# Changing a minibinder against HicB

The starting design is a 66-residue minibinder that lays its second strand along a strand of its target, the pilus assembly protein HicB. Its second helix rests alongside, presenting arginines to acidic target side chains. All structures and binding effects here are computed, and none is measured.

Target sequence: MAKRILVTIEFGEDGTYSCYSEQPIGDYALIDGDGASVAEAKKDFLNAVEECRQAHPDDTRYSNLAFEYKYDLRSFFNYFNFLNVTEIAKRAGVNPSLMRQYTSGVKTAGETTYKKLSSCISQIKSELQTASF

Starting binder: MVRIDGRGIRVEGDPEAVRDAEAELERYFEEEAPELSERRKERMRRAVREAKEAIERRYAAEEARR

Here is the predicted structure of the unmutated complex.
């Protein structure tokens, strides 16, 4: 059974994206990666995990891992860049101008906004699961 | 002690071995990786502190059991 590891993805003031473990993985207190895009940061993180696993080849704590990624809003739409931010905002009941401020980092979204967006994304996942061509 | 293996950080040993872990990390920043962002350095500091404290708690619990 896969061990679930929480991984945070966020944009920083230095203009880079970070991808890092929220908890220890085996004996490693922290494994992290970064990059100019979320895709690059995730790749860097996964490479770091693989390097750690290769340093301990007989240790099963580094195998069979499942990562759960938590994003800030800018990072989310950087990775899922095929999603229309304005249309997602409309669906979620979030003001589109305010949403653009959240995704650009000008403003920080509060708990209510995150709940609306989470609900919206969950509904989209559900609709897609029963849709086909 | 602090070991940086690839891009992972290990904090190893008994309470005496990890006593200076934060200082070891600061030396690593100064000598090996001065280019790391302050955000990444602070994240690493938190991880080392938490790992050190976990080791200290584990050994304190072992002492109390005796």
């Amino acid at each position: 059974m896969a061990k679930r590891i929480l991984v945070t993805i966020e944009f920083g003031e230095d203009g880079t994206y970070s991808c890092y473990s929220e908890q220890p993985i085996g004996d490693y207190a922290l494994i992290d990666g970064d990059g100019a895009s979320v895709a690059e940061a995730k790749k860097d993180f996964l490479n770091a995990v693989e390097e750690c696993r290769q340093a301990h080849p007989d240790d099963t704590r580094y195998s069979n891992l499942a990562f759960e990624y938590k994003y800030d809003l800018r990072s989310f739409f950087n990775y899922f860049n095929f999603l229309n931010v304005t249309e997602i905002a409309k669906r979620a009941g979030v003001n589109p101008s305010l949403m653009r401020q959240y995704t650009s980092g000008v403003k920080t979204a509060g708990e209510t906004t995150y709940k609306k967006l989470s609900s919206c994304i969950s509904q989209i996942k559900s609709e897609l699961q029963t849709a086909s061509f | 002690m602090v070991r940086i293996d690839g891009r992972g950080i290990r904090v190893e040993g008994d309470p005496e071995a990890v006593r200076d872990a934060e200082a070891e990390l600061e030396r690593y920043f100064e000598e090996e990786a001065p280019e790391l962002s302050e955000r990444r350095k602070e994240r690493m500091r938190r991880a080392v502190r938490e790992a050190k404290e976990a080791i200290e708690r584990r050994y304190a619990a072992e002492e109390a059991r005796r």

Each step changes the baseline, the best binder so far, and only a predicted improvement is carried forward.

## Step 1: A to I at position 47

Q: Binder A47, in the second helix, rests against target A29 and L30. True or false: isoleucine here weakens predicted binding.

A: True, it becomes weaker. I47 touches the same two residues, so the branched side chain may add bulk where there is little room.

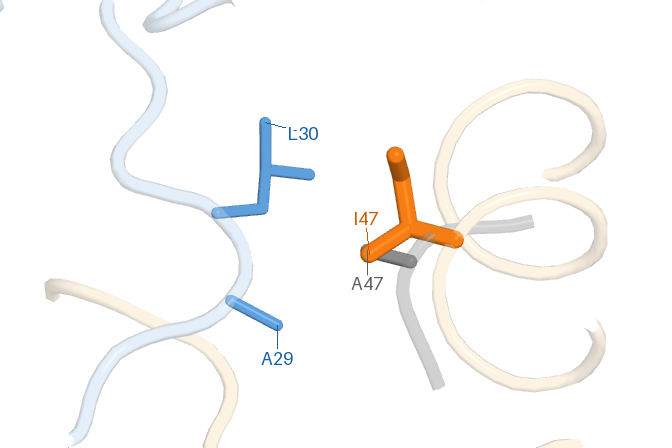
A to I at position 47, with the old side chain gray, the new one orange, and target A29 and L30 blue. These views use one predicted model apiece and draw its polar contacts as dashes; the text goes by what most predictions agree on, which may be fewer bonds.

## Step 2: G to S at position 8, E to G at position 35, R to A at position 65

Q: Binder G8, in the second strand, grazes target Y28, L30, I31 and C52. The binder's loop E35 and helical R65 make no lasting contact. Determine whether binding rises after these changes.

A: No, it is predicted to fall. S8 leans on target Y28, binder D5 leaves that ring, and binder R7 gains a backbone hydrogen bond with target D32. No single change can be blamed.

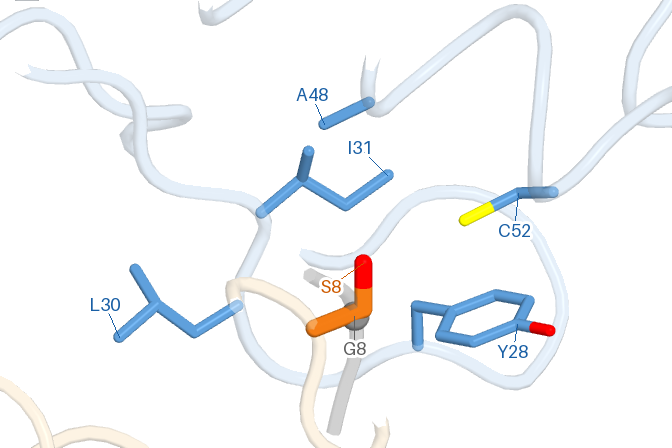
G to S at position 8, with target Y28, L30, I31 and C52.

## Step 3: D to I at position 5, E to A at position 50, K to A at position 52

Q: Binder D5, in the first strand, touches and hydrogen-bonds to target Y28. Binder E50 and K52 lie in the second helix, off the interface. Predict the consequence of these changes for target engagement.

A: Engagement is predicted to weaken. I5 still touches Y28, but its side chain cannot hydrogen-bond. That may matter, as may removing two charges from the helix.

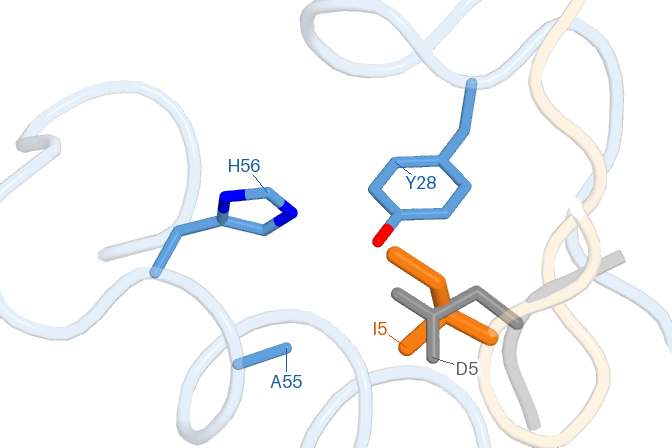
D to I at position 5, with target Y28, A55 and H56.

## Step 4: E to S at position 35

Q: Binder E35 sits in a loop with no steady target partner. Is the serine variant an improvement over the baseline?

A: No, predicted binding is worse. S35 has no partner either, so the contacts do not explain the loss.

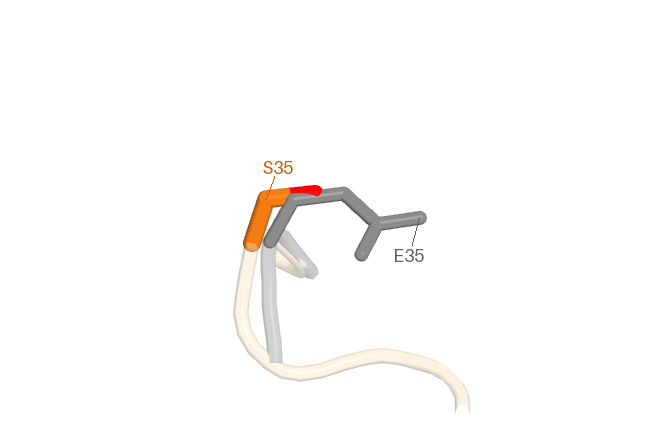
E to S at position 35, with the old binder laid onto the new pose and no target residue near enough to draw.

## Step 5: G to E at position 8

Q: Binder G8 only brushes target Y28, L30, I31 and C52. Does the glutamate variant bind more tightly than the baseline?

A: No; modelled binding is weaker. E8 meets target Y28, which binder D5 releases, but also lies near target E51. Repulsion between the two acids is a plausible cost.

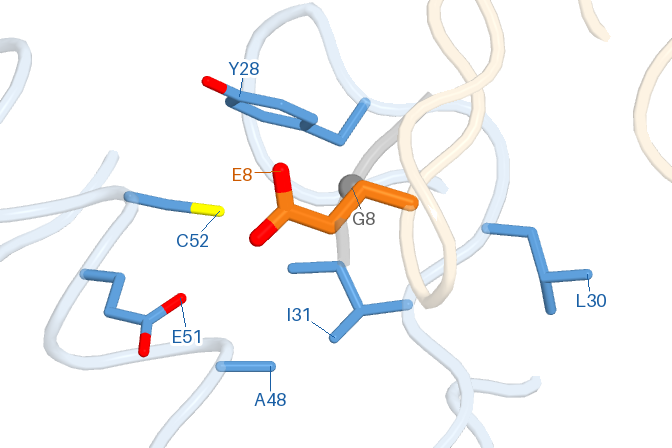
G to E at position 8, with target Y28, I31, E51 and C52.

## Step 6: F to L at position 29, A to L at position 54, I to V at position 55

Q: Binder F29, in the first helix, and A54 and I55, in the second, make no lasting target contact. True or false: these changes weaken binding.

A: True, binding is predicted to weaken. L54 just reaches target P24, which explains little. The binder's own packing may be disturbed.

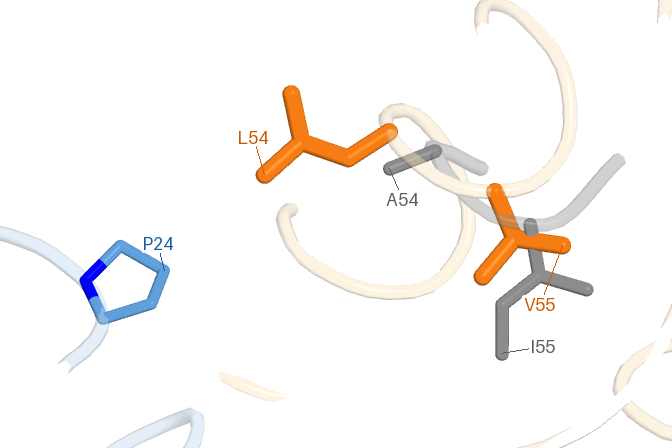
A to L at position 54 and I to V at position 55, with target P24.

## Step 7: R to N at position 7, G to T at position 8, I to V at position 9

Q: Binder R7, in a loop, forms a salt bridge with target D44 and touches A48. Binder G8 skims the target, while I9 pairs its backbone with target A29 and L30. Determine whether binding rises after these changes.

A: Yes, predicted binding rises, and all three enter the baseline. N7 hydrogen-bonds to target D44 and the backbone of D32, T8 nestles against target Y28 and I31, and V9 keeps the pairing. Binder D5 loses Y28. A longer, better-packed strand pairing probably helps, though the credit cannot be divided.

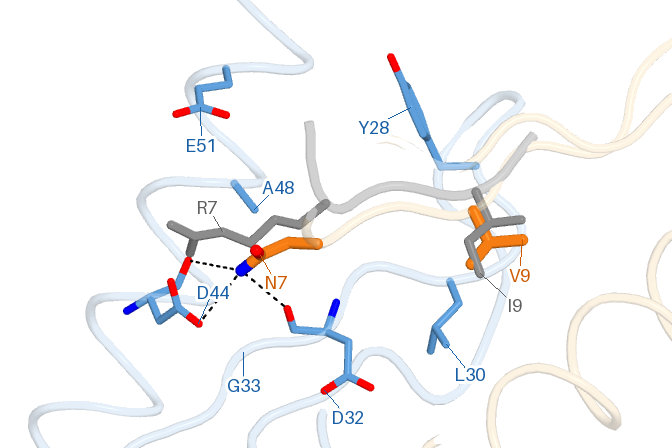
R to N at position 7 and I to V at position 9, with target L30, D32, D44 and A48.

## Step 8: R to F at position 39

Q: Binder R39, in the second helix, forms salt bridges with target E10 and D14, hydrogen-bonds to T16 and S18, and touches G12. Predict the consequence of phenylalanine here.

A: Weaker engagement is expected. F39 lies against target G12 and D14 without any of those polar bonds. A nonpolar ring seems poorly suited to this acidic patch.

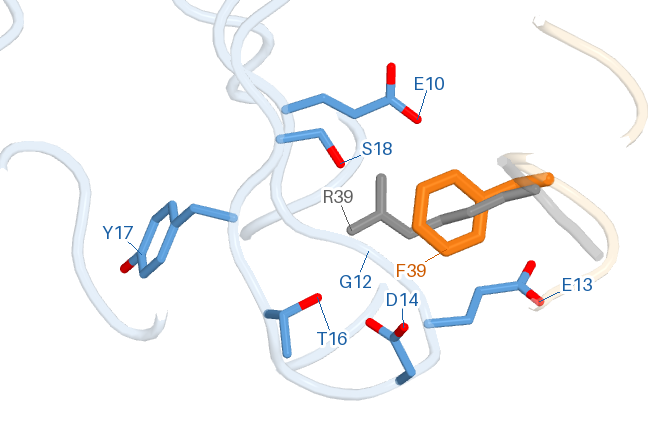
R to F at position 39, with target E10, G12, D14, T16 and S18.

## Step 9: R to Q at position 40

Q: Binder R40, in the same helix, makes salt bridges with target D32 and D34. Is the glutamine variant an improvement over the baseline?

A: No, it is predicted to be far worse. Neutral Q40 scarcely reaches D34, and binder N7 slips off target A48. The lost charge pairing may contribute, though it need not explain the whole drop.

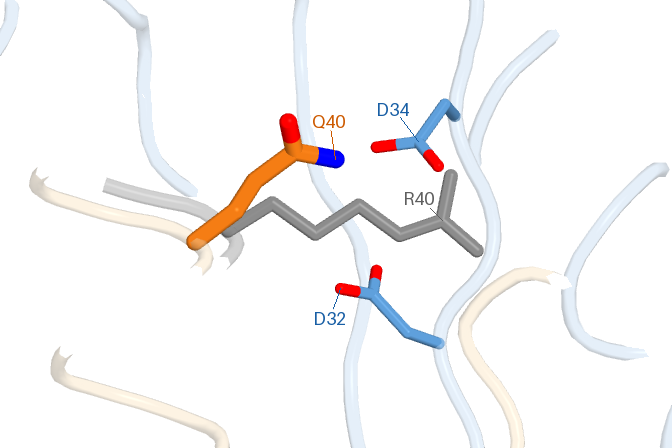
R to Q at position 40, with target D32 and D34.

## Step 10: R to F at position 10

Q: Binder R10, in the second strand, now rests only on target Y28. Does the phenylalanine variant bind more tightly than the baseline?

A: Yes, it is predicted to bind more tightly, and F10 is kept. The ring covers target D27 and Y28, while binder E12 reaches D27 and binder S37 hydrogen-bonds to target D14. A flat aromatic face probably fits here better than flexible arginine.

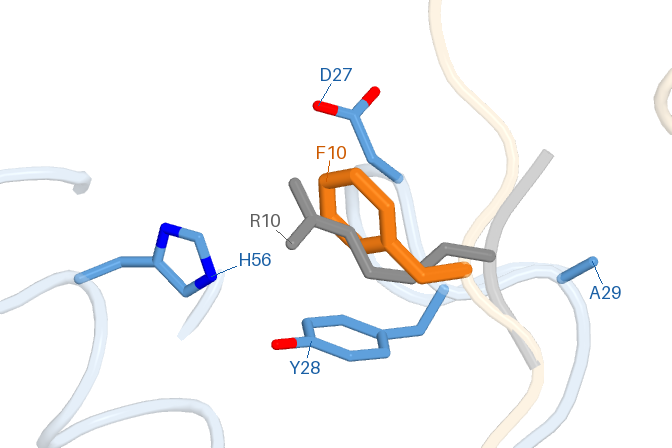
R to F at position 10, with target D27, Y28 and H56.

## Step 11: G to R at position 6, E to A at position 12

Q: Binder G6, in a loop, has no steady contact. Binder E12, in the second strand, touches the like-charged target D27. True or false: these changes weaken binding.

A: False, predicted binding strengthens, and both are kept. R6 grazes target D32, A12 still touches D27, and binder R40 settles against D32. Either added positive charge or removed negative charge could suit this acidic surface.

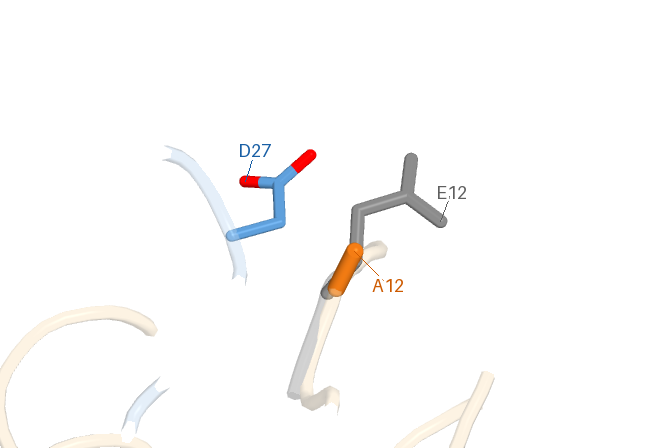
E to A at position 12, with target D27.

## Step 12: A to E at position 12

Q: Binder A12 lies against target D27. Determine whether binding rises when glutamate returns.

A: No, computed binding stays about flat. E12 again sits beside D27 at no clear cost, suggesting that the previous gain owes more to binder R6.

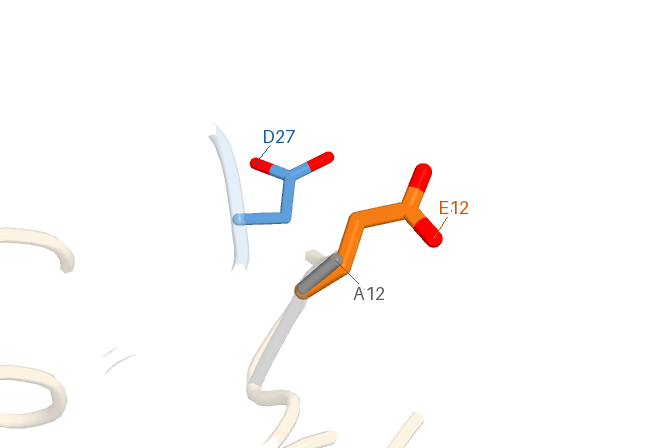
A to E at position 12, with target D27.

## Step 13: F to Y at position 10

Q: Binder F10 contacts target D27, Y28 and H56. Predict the consequence of tyrosine here.

A: Little change in engagement is expected, so F10 stays. Y10 meets the same three residues, suggesting that the ring does the work and the hydroxyl adds little.

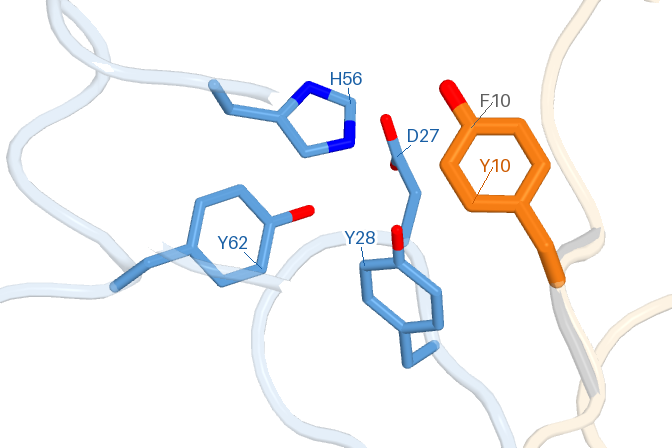
F to Y at position 10, with target D27, Y28, H56 and Y62.

## Step 14: A to S at position 12

Q: Binder A12 touches only target D27. Is the serine variant an improvement over the baseline?

A: No, it is predicted to be on par, and A12 stays. S12 adds a hydrogen bond to D27, which may merely replace one with water.

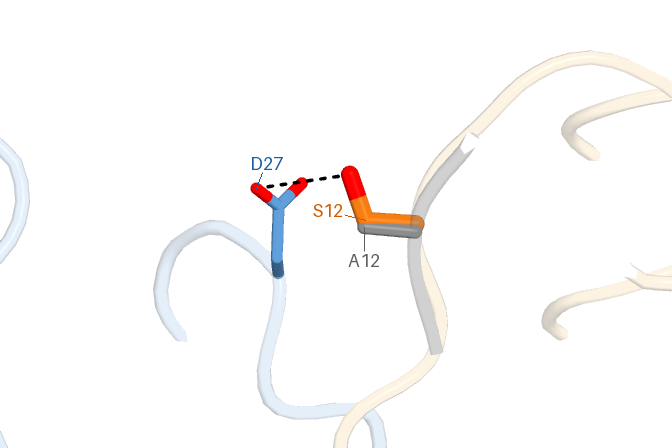
A to S at position 12, with target D27.

## Step 15: F to H at position 10, R to N at position 43

Q: Binder F10 covers target D27, Y28 and H56. Binder R43, in the second helix, pairs with target D32, hydrogen-bonds to S18 and leans on Y20. Does this variant bind more tightly than the baseline?

A: No; predicted binding is weaker. H10 loses H56, and N43 retains only Y20. Binder S37 and A47 also shed interactions. The missing salt bridge is a plausible cause, but neither change is tested alone.

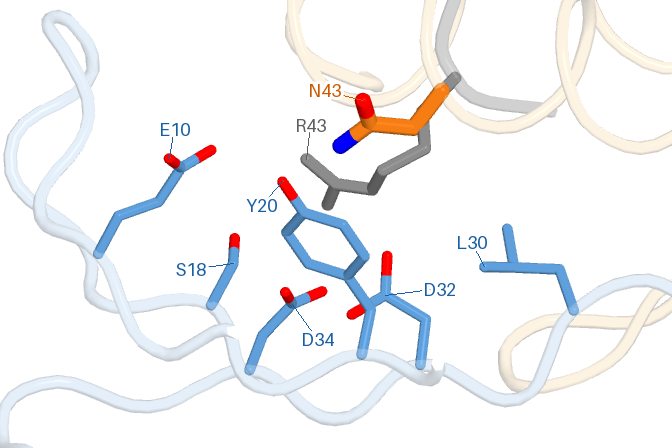
R to N at position 43, with target S18, Y20 and D32.

## Step 16: V to K at position 9, R to W at position 39

Q: Binder V9 touches target A29 and L30 and pairs with their backbone. Binder R39 bonds to target E10, D14, T16 and S18. True or false: these changes weaken binding.

A: True, modelled binding is far weaker. K9 loses the pairing and touches only target Y28, while binder T8 comes away. W39 lies on target E10, G12 and D14 without polar bonds. Both strand and helix seem to lose their grip, so either change could dominate.

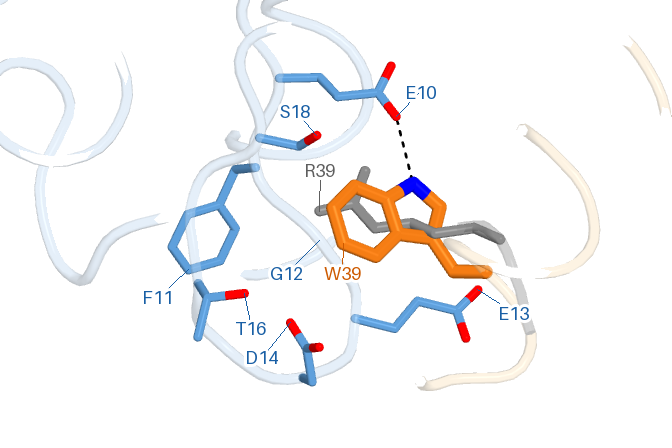
R to W at position 39, with target E10, G12, D14, T16 and S18.

## Step 17: R to K at position 6, N to W at position 7, T to Y at position 8

Q: Binder R6 brushes target D32, binder N7 bonds to target D32 and D44, and binder T8 meets target Y28 and I31. Determine whether binding rises after these changes.

A: No, it is predicted to fall. K6 still brushes D32 and Y8 adds target C52, but W7 lacks asparagine's extra bond to the D32 backbone, and binder S37 leaves target D14. The two large rings may fit poorly, though the lysine could also matter.

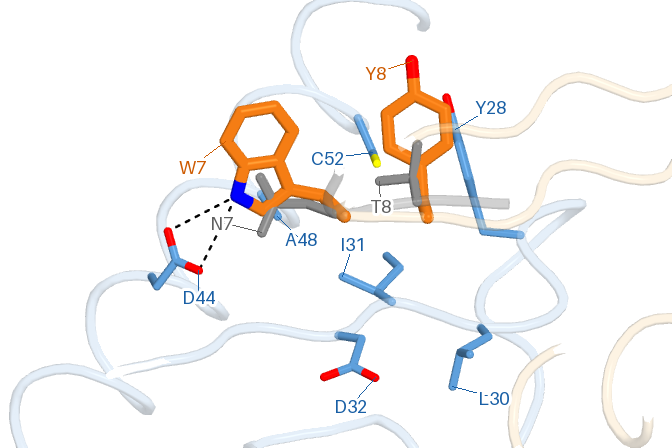
N to W at position 7 and T to Y at position 8, with target Y28, I31, D32, D44 and C52.

## Step 18: R to N at position 40, R to W at position 43, A to M at position 47

Q: Binder R40 pairs with target D32 and D34, binder R43 engages target S18, Y20 and D32, and binder A47 touches target A29 and L30. Predict the consequence of these changes.

A: Much weaker engagement is expected. N40 grazes target E10, W43 rests on target Y20 and L30, and M47 moves to target Q23 and P24. Losing several salt bridges while adding bulk probably displaces the helix.

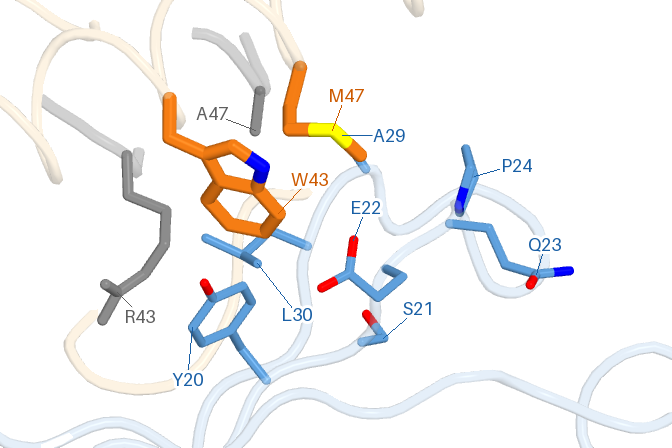
R to W at position 43 and A to M at position 47, with target Y20, Q23, P24 and L30.

## Step 19: V to I at position 11, R to V at position 40, A to G at position 51

Q: Binder V11, in the second strand, shares a backbone hydrogen bond with target D27. In the binder's second helix, R40 pairs with target D32 and D34, and A51 skims target A29. Is this variant an improvement over the baseline?

A: No, predicted binding is on par, and the baseline stays. I11 keeps the backbone bond, V40 hardly reaches the two acids, G51 has no steady contact, and binder M44 leaves target L30. The salt bridges of R40 thus appear dispensable here. The other changes may compensate, but the contacts do not show how.

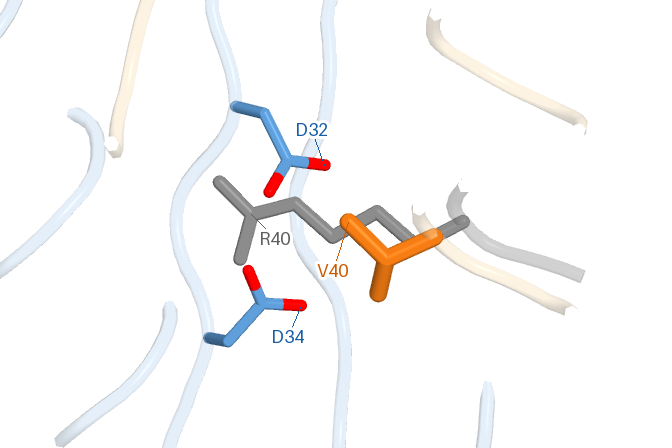
R to V at position 40, with target D32 and D34.

## The best design

The best design comes from step 11 and is predicted to bind far better than the start. Its new residues are R6, N7, T8, V9, F10 and A12.

Final binder: MVRIDRNTVFVAGDPEAVRDAEAELERYFEEEAPELSERRKERMRRAVREAKEAIERRYAAEEARR

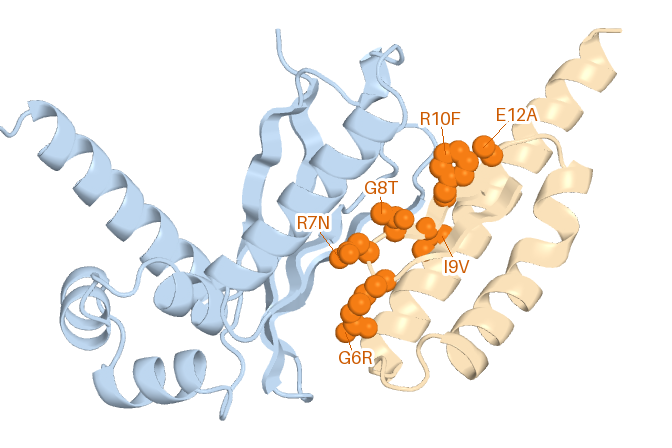
The final complex, with the target pale blue, the binder pale orange, and side chains that differ from the start as orange spheres.

## What HicB wants from a binder

The predictions favor a binder whose backbone at positions 7, 9 and 11 pairs with the target from D27 to D32. Binder N7, T8 and V9 do well as a set, offering a compact hydrogen-bonding side chain followed by two small branched ones. Position 10 favors phenylalanine or tyrosine against target Y28 and H56. Arginine seems helpful at position 6, while position 12 accepts alanine, serine or glutamate.

On the helix, the predictions favor arginines at positions 39 and 43, facing target E10, D14 and D32, and small alanine at position 47. Arginine is also the safest choice at position 40, where glutamine is very costly and valine is tolerated in the one combination tried.

They disfavor an acid at position 8, aromatic rings in place of these helical arginines, and extra bulk at position 47. Lysine at position 9 and large rings at positions 7 and 8 are also suspect, though tested only alongside other changes. Even positions with no steady target contact, such as 35, can lower predicted binding when changed.